# Side-chain choices in a minibinder for a Streptomyces hydrolase

The target is an alpha/beta hydrolase family protein from Streptomyces, possibly a single domain of it. Its site combines a helical surface with neighboring strands and loop residues, and the binder is an 81-residue miniprotein.

Target sequence: MTAGLVGVVLWQNSYDMDEQRVSIRHGGHTLHGVLAVPRDGRQRHGLVVYVHGDGPVDATHDDGYKPMWETNARAGYASLSWDKPGVAGAPGNWLDQSMDDRADEAAAAIAWARARPDIDGDRIGLWGASQAGWVLP

Starting binder: SDYTVQYLDLKDSDGNDVKIPVPLIDGVPFFFNFDDYIVFIEKRNGRYTVTIEEDGETVYEFSADELTDEQVQDALDEVSN

Predicted complex (target, then binder):
């Protein structure tokens, strides 16, 4: 059972986690992501995969995700997200994605994570950013 | 990948209509913030488990053979009273 997330407390320039850029193959495309790994000395970690809300959001939500990722890292969980199409130099256009396309990306990210030796594939959760109000127009 | 996406049409505490696309990947909980709660939804072996947390504590949980907006909304209404 995944515990609830602790809210973001402060904006920072550095965080207690190891960030690495990663490339995730998805069909004929490459997702350009960031994986943040705890600095707790453990060899395998659970994972939270972050699915962005509406808008042109990059892998870290302009670093806005990092306080939350740090909180999860201190709880022993890695964090993963990626640039939307057309954002931060990624090819394509996020306005052309269906919700099925976004779910396909998330499934590819989970499969990629399960193949890693440093991720516990039995402890992966999928976080969805709020999209309140955008569905009504 | 063997998954589905199910939409939940919910109403928040301010009266806003909110549509949540829920990816249902077997054994992978999906979770999101809703008002002061975190809602977890997991499909496993044809059963759905919904857990609502407030301040890191489970305040409501149920399981069912199908997932509906009404079930989730009723649970949210229950914990908000």
């Amino acid at each position: 059972m995944t515990a609830g997330l602790v809210g973001v407390v402060l904006w920072q320039n550095s965080y207690d986690m190891d960030e690495q850029r990663v490339s995730i193959r998805h069909g004929g495309h490459t997702l350009h992501g960031v994986l943040a790994v705890p600095r707790d000395g453990r060899q395998r970690h659970g994972l939270v995969v972050y699915v962005h809300g509406d808008g042109p959001v990059d892998a870290t939500h302009d670093d806005g995700y990092k306080p939350m990722w740090e909180t999860n890292a201190r709880a022993g969980y890695a964090s993963l997200s990626w640039d939307k199409p057309g954002v931060a130099g990624a090819p394509g256009n996020w306005l052309d994605q269906s919700m099925d396309d976004r779910a396909d990306e998330a499934a590819a990210a989970i499969a990629w994570a399960r193949a890693r030796p440093d991720i516990d594939g039995d402890r992966i959760g999928l976080w969805g950013a709020s999209q309140a109000g955008w569905v009504l127009p | 990948s063997d998954y589905t996406v199910q939409y939940l049409d919910l109403k928040d505490s301010d009266g806003n209509d909110v549509k949540i696309p829920v990816p249902l990947i077997d054994g992978v909980p999906f979770f999101f913030n809703f008002d002061d709660y975190i809602v977890f939804i997991e499909k496993r072996n044809g059963r759905y488990t919904v857990t609502i947390e407030e301040d890191g504590e489970t305040v409501y949980e149920f399981s069912a053979d199908e997932l509906t907006d009404e079930q989730v909304q009723d649970a949210l209404d229950e914990v908000s009273n």

All structures here are computed, and candidates are judged by predicted interface quality, not by measured affinity. Every edit is to the binder and is made on the parent sequence, meaning the best design so far.

At the outset, binder residues Pro29 and Phe31 form backbone hydrogen bonds with the target strand running from Ile124 to Gly128. Binder Tyr3 lies against the target's helical surface around Asp104.

## The paired strand and the helical surface

What happens when F31M, in the binder's third strand, is combined with E53N in its fifth?

Result: Predicted affinity decreases. Met31 retains the backbone bonds to target Leu126 and Gly128 and still contacts Val48, Gly125 and Trp127, but loses the ring's packing against Leu126. A flexible chain may fill this space less well. Position 53 has no persistent target contact either way, though its edit could also contribute.

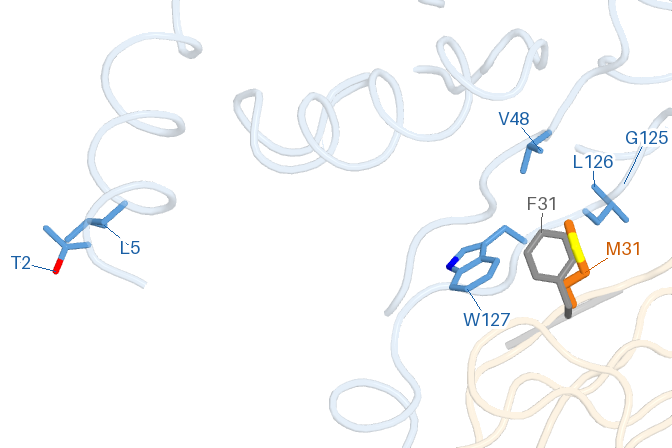
F31M is shown near target Val48, Gly125, Leu126 and Trp127, with the old side chain gray, the new one orange and target residues blue. Each close-up shows one of several predicted models, with close polar atoms joined by dashes; some don't hold up in repeat predictions, and the text doesn't count them.

How does a candidate fare with Y3L in the N-terminal loop and F30Y in the third strand?

Result: It is far inferior by the score, and the pose shifts. Tyr3 lies against target Ala103, Asp104 and Ala107 and hydrogen-bonds to the side chain and backbone of Asp104. Leucine, with no polar group, keeps only Ala103. Tyr30 preserves phenylalanine's contacts with target Leu126 and Gly128, so Y3L is the likelier cause.

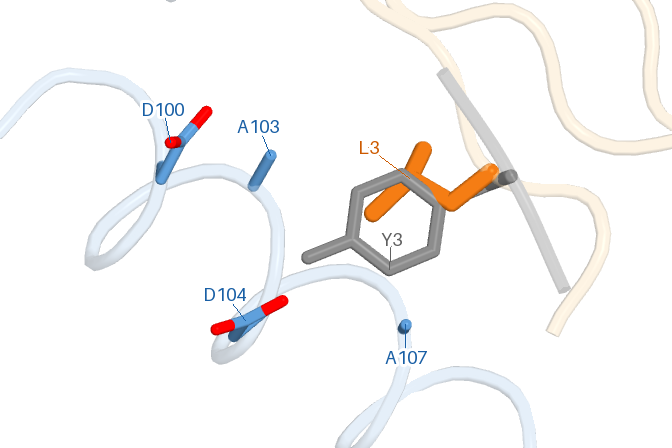
Y3L is shown with target Asp100, Ala103, Asp104 and Ala107.

What follows from changing neighboring loop and strand residues with P29Y and F30L?

Result: This candidate is much less likely to bind, by the model, which cannot place it reliably. In the parent sequence, Pro29 rests on target Gly125 and bonds to the Leu126 backbone, while Phe30 covers Leu126 and Gly128. Losing proline's rigidity or the aromatic surface could disturb strand pairing, but the two effects cannot be separated.

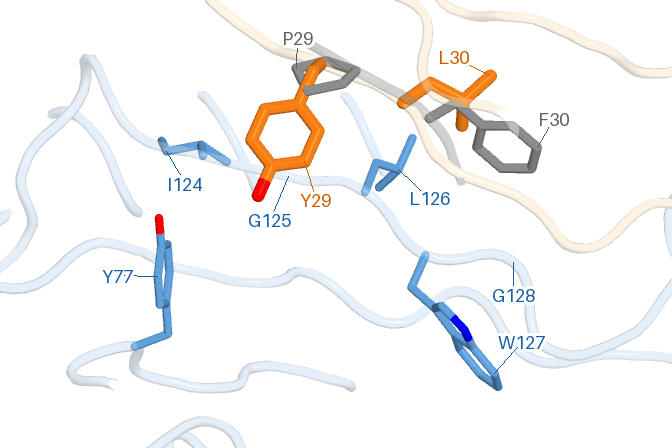
P29Y and F30L appear beside target Tyr77 and the stretch from Ile124 to Gly128.

What is the effect of placing valines in the first and second strands with Y7V and P21V?

Result: The candidate is predicted to bind more weakly. Val7 packs against target Met99, which tyrosine only grazes, and Val21 adds target Trp134 to proline's Met99 contact. However, binder Phe31 loses target Gly125. The added contacts may come at the expense of fit along the paired strand.

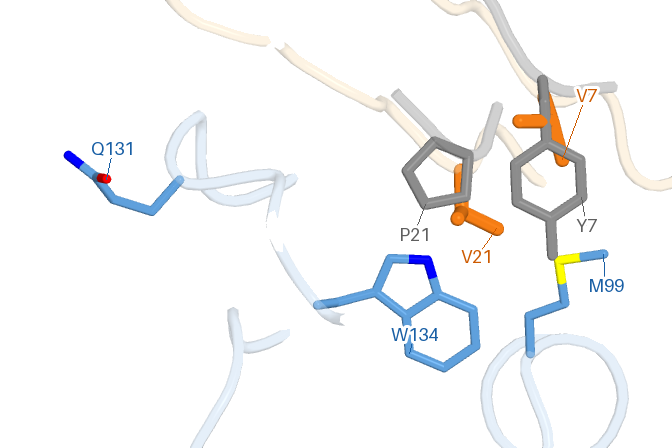
P21V and Y7V are drawn with target Met99, Gln131 and Trp134.

## The loop at the strand's edge

How does the loop respond to P29D alone?

Result: Predicted affinity falls. Asp29 keeps the backbone bond to target Leu126 and adds one to Ile124. Binder Tyr7 and Asp26 also gain hydrogen bonds, to target Asp100 and Arg114 respectively. Yet positions 28 and 29 both stop packing on target Gly125, suggesting that proline's shape matters more than the extra polar contacts.

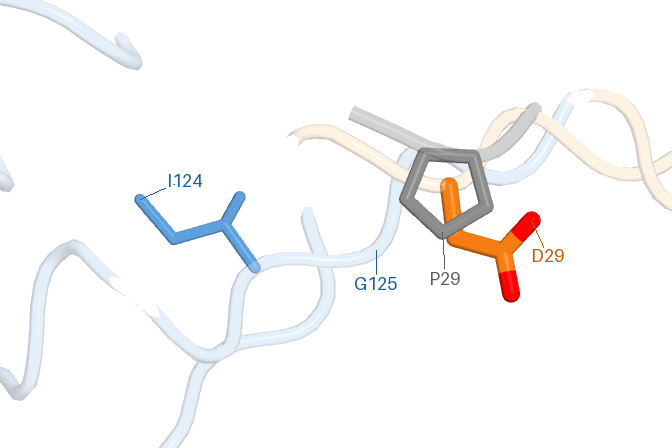
P29D is shown next to target Ile124 and Gly125.

What does a larger side chain do one position earlier, in V28Y?

Result: The score rates this candidate as far inferior. Valine sits against target Ile124 and Gly125. Tyrosine keeps Ile124, reaches Ile110 and hydrogen-bonds to Arg114, but gives up Gly125, and the pose moves. Binder Val5 gains target Met99, while Pro23 loses target Leu126 and Phe31 loses Gly125. The ring seems too bulky for the original seating.

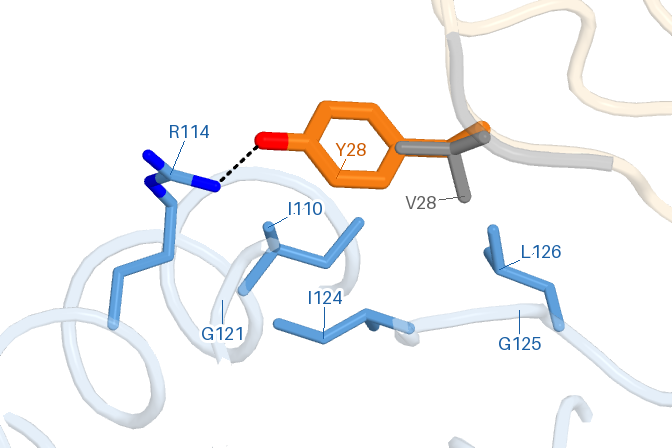
V28Y is drawn among target Ile110, Arg114, Ile124, Gly125 and Leu126.

## Across the binder's strands

Does E53W, in the fifth strand, change the prediction?

Result: The candidate is far less likely to bind, by the model, and no reliable pose emerges. Glu53 has no lasting contact with the target, so the contacts do not explain this. Replacing a charged residue with a large aromatic one might disturb the binder's own fold.

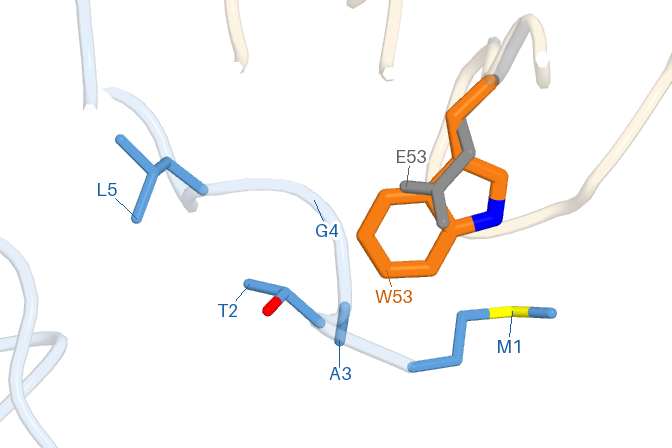
E53W, overlaid on the parent's pose, is shown with target Met1 through Leu5.

What happens with F32K in the third strand alongside E53Q?

Result: Predicted affinity drops sharply, and the placement is again uncertain. Phe32 only brushes target Gly128, and Glu53 has no regular target partner. Lysine might remove hydrophobic support within the binder, but position 53 is itself sensitive, so neither edit can take the blame alone.

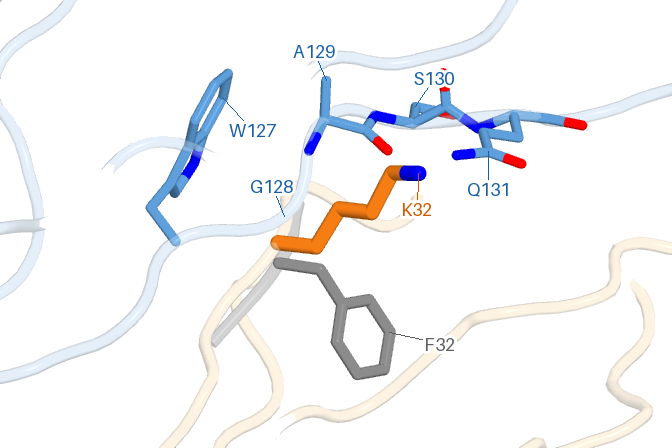
F32K, overlaid on the parent's pose, is shown with target Trp127 through Gln131.

How do V18P and P21N, both in the second strand, compare with the parent sequence?

Result: The pair is inferior by the score. Position 18 stays out of steady contact, while Asn21 keeps target Met99 and adds Trp134 and Leu136. Binder Tyr3 loses its bond to the target's Asp104 backbone, and Pro23 loses target Leu126. As with Val21, wider reach accompanies losses elsewhere, although a proline at 18 could also distort the strand.

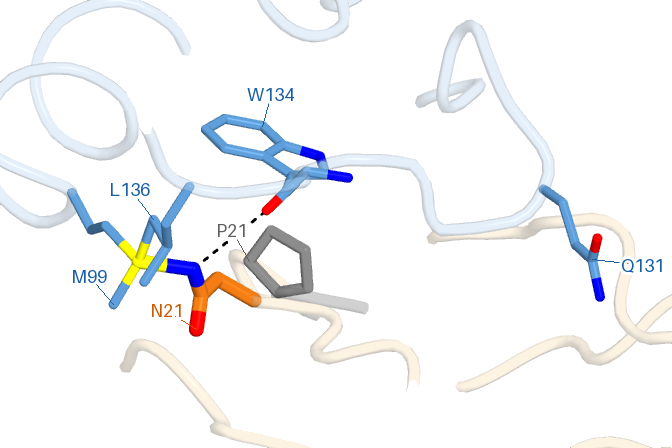
P21N appears with target Met99, Gln131, Trp134 and Leu136.

What does adding a hydroxyl in the fourth strand do, as in F40Y?

Result: Predicted affinity is essentially unchanged, and the edit is not kept. Neither ring contacts the target consistently, which fits a neutral outcome for such a conservative edit.

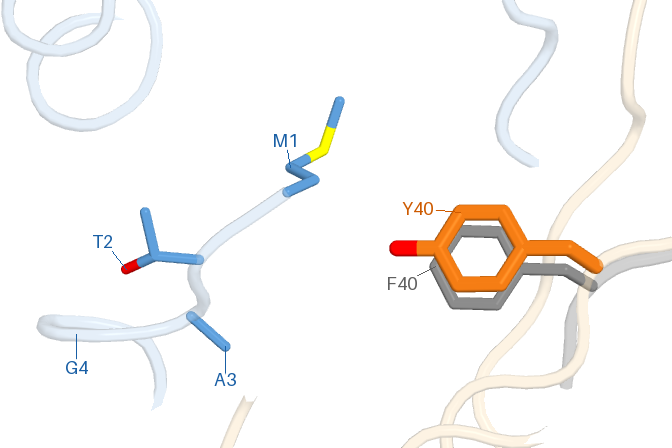
F40Y is shown with target Met1 through Gly4.

## Side chains facing the helix and the target strand

What comes of pairing V5I in the first strand with F30Y?

Result: This candidate is predicted to bind more tightly and becomes the parent sequence. Val5 only skims target Asp100 and Ala103, whereas the larger isoleucine packs against both and against Met99. Binder Tyr3 gains a bond to the target's Asp100 backbone, and Tyr30 keeps target Leu126 and Gly128. Fuller packing on the helix is a plausible explanation, but V5I is not tested alone.

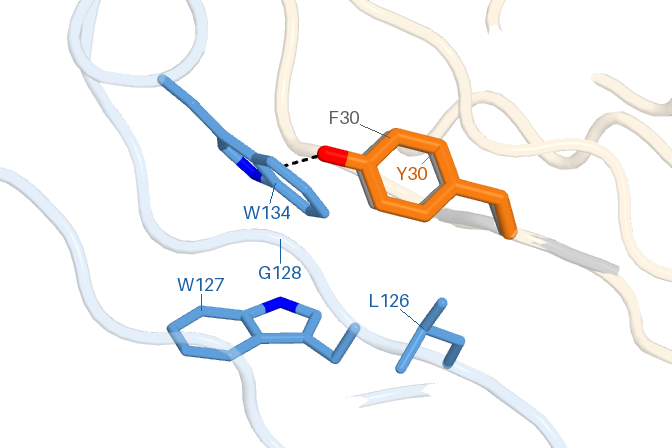
F30Y is drawn with target Leu126, Trp127, Gly128 and Trp134.

How does the new parent sequence respond to Y3R with F31Q?

Result: Predicted affinity decreases greatly. Arg3 forms salt bridges with target Asp100 and Asp104, but loses tyrosine's packing on Asp104 and Ala107 and its bond to the Asp104 backbone. Gln31 preserves the strand pairing yet packs only on target Trp127, losing Val48, Gly125 and Leu126. Binder Val28 gains target Leu126. Complementary charge apparently cannot offset removing both rings.

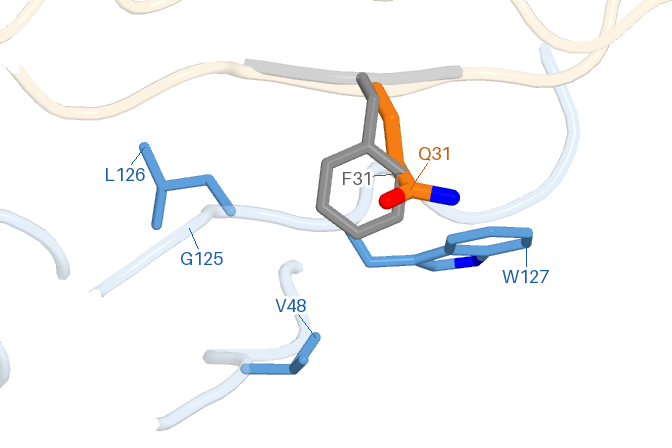
F31Q is shown beside target Val48, Gly125, Leu126 and Trp127.

What is the effect of Y30R on its own?

Result: By the model, binding becomes much less likely, with no dependable pose. Tyr30 lays a flat ring over target Leu126 and Gly128. A flexible, charged arginine is probably a poor substitute on this nonpolar patch.

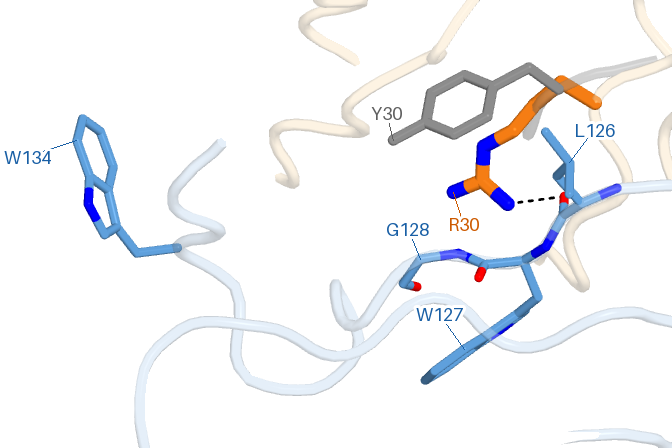
Y30R appears with target Leu126, Trp127, Gly128 and Trp134.

Where does the combination of Y3K and F31M rank?

Result: It is greatly inferior by the score. Lys3 makes a salt bridge with target Asp104 and touches Ala103, but loses Ala107 and tyrosine's other hydrogen bonds. Met31 keeps its backbone bonds and most packing, this time losing target Gly125. Binder Ile5 loses target Asp100, while Val28 gains Leu126. Again, flexible chains seem to fit less well than rings.

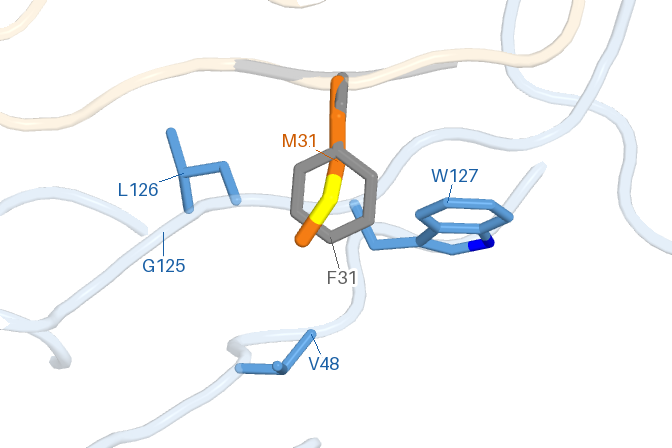
F31M is drawn with target Val48, Gly125, Leu126 and Trp127.

And what if Y3K is paired with Y30D?

Result: The candidate is predicted to bind far more weakly and adopts a different pose. Lys3 leaves the target's acidic helix for Val135. Asp30 makes only glancing contact with target Leu126 and Ala129, in place of the ring's packing on Leu126 and Gly128. Either edit could displace the binder.

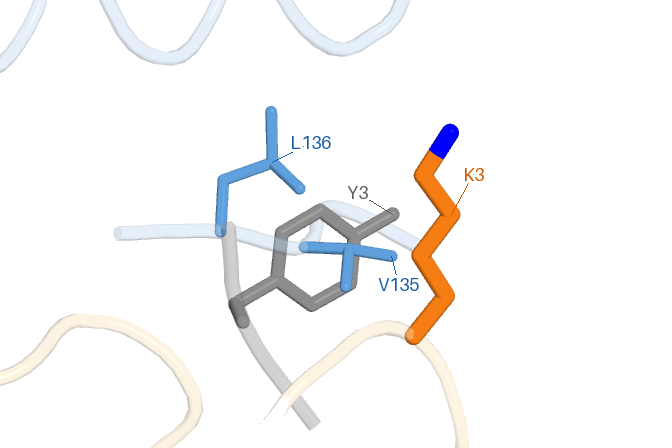
Y3K is shown with target Val135 and Leu136, with the old binder overlaid on the candidate's pose.

## Between helix and strand

What does P23I do in the second strand?

Result: Predicted affinity increases, and the edit is carried forward. Proline touches only target Leu126, while isoleucine also reaches Val51, Met99 and Ala103. It appears to fill a hydrophobic space between the target's helix and strands. Binder Val28 gains target Leu126 but loses Ile110, Pro29 loses its Gly125 packing, and Tyr3 loses its bond to the Asp104 backbone. The new packing presumably outweighs these losses.

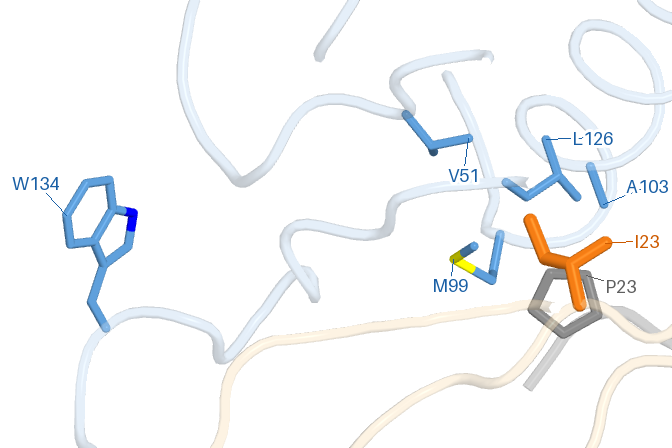
P23I is drawn among target Val51, Met99, Ala103, Leu126 and Trp134.

How does a candidate with D17P in the second strand and V28I in the loop fare?

Result: It is about equal by the score, so the parent sequence stands. Position 17 has no stable target contact before or after. Ile28 keeps valine's contacts with target Ile124, Gly125 and Leu126 and adds Ile110. This modest enlargement seems tolerated, though the pair brings no clear gain.

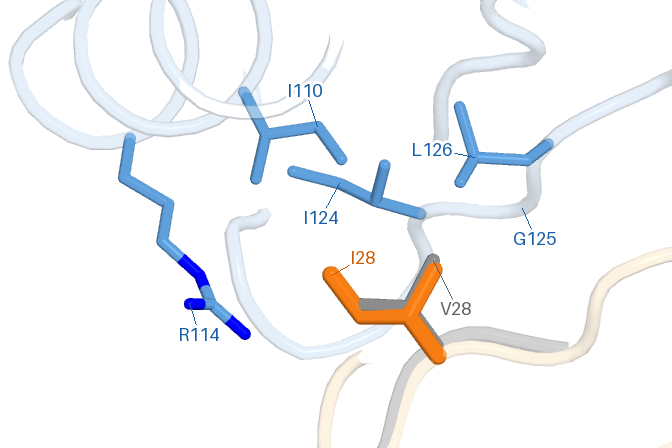
V28I is shown with target Ile110, Arg114, Ile124, Gly125 and Leu126.

## The assembled interface

The best design carries V5I, P23I and F30Y. It is far superior to the start by the score, and its predicted interface is confident.

Final binder: SDYTIQYLDLKDSDGNDVKIPVILIDGVPYFFNFDDYIVFIEKRNGRYTVTIEEDGETVYEFSADELTDEQVQDALDEVSN

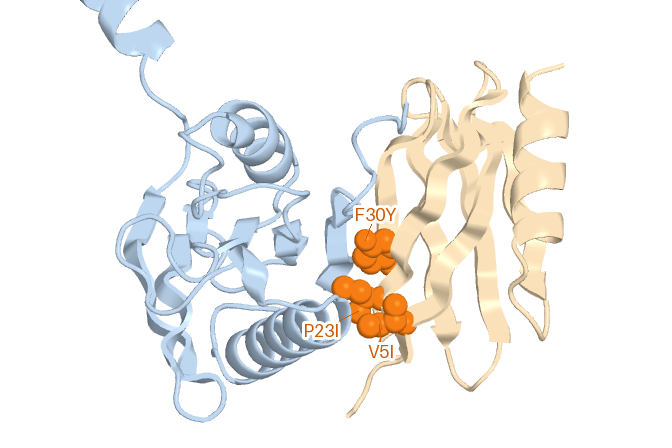
The final complex has the target in pale blue and the binder in pale orange, with side chains that differ from the start as orange spheres.

The predictions favor a binder that pairs its backbone with target Leu126 and Gly128 and covers the surrounding surface with nonpolar side chains. On the binder, that means phenylalanine or tyrosine at 30, phenylalanine at 31, proline at 29, and valine or isoleucine at 28.

Toward the helix, they favor binder Tyr3, which combines ring packing with hydrogen bonds to target Asp100 and Asp104. Isoleucine suits position 23, where it spans helix and strand, and probably position 5, beside target Met99 and Ala103. Binder Pro21 and Ile25 complete the packing on target Met99 and Ala107.

The predictions argue against charged replacements for the aromatic rings, even opposite the target's aspartates, and against a bulky ring at 28. They also call for caution at binder Pro21, Phe32 and Glu53, although only Glu53 is changed alone. Extra contacts are not enough in these models: the favored ones add hydrophobic packing while keeping the binder seated on the target's strand.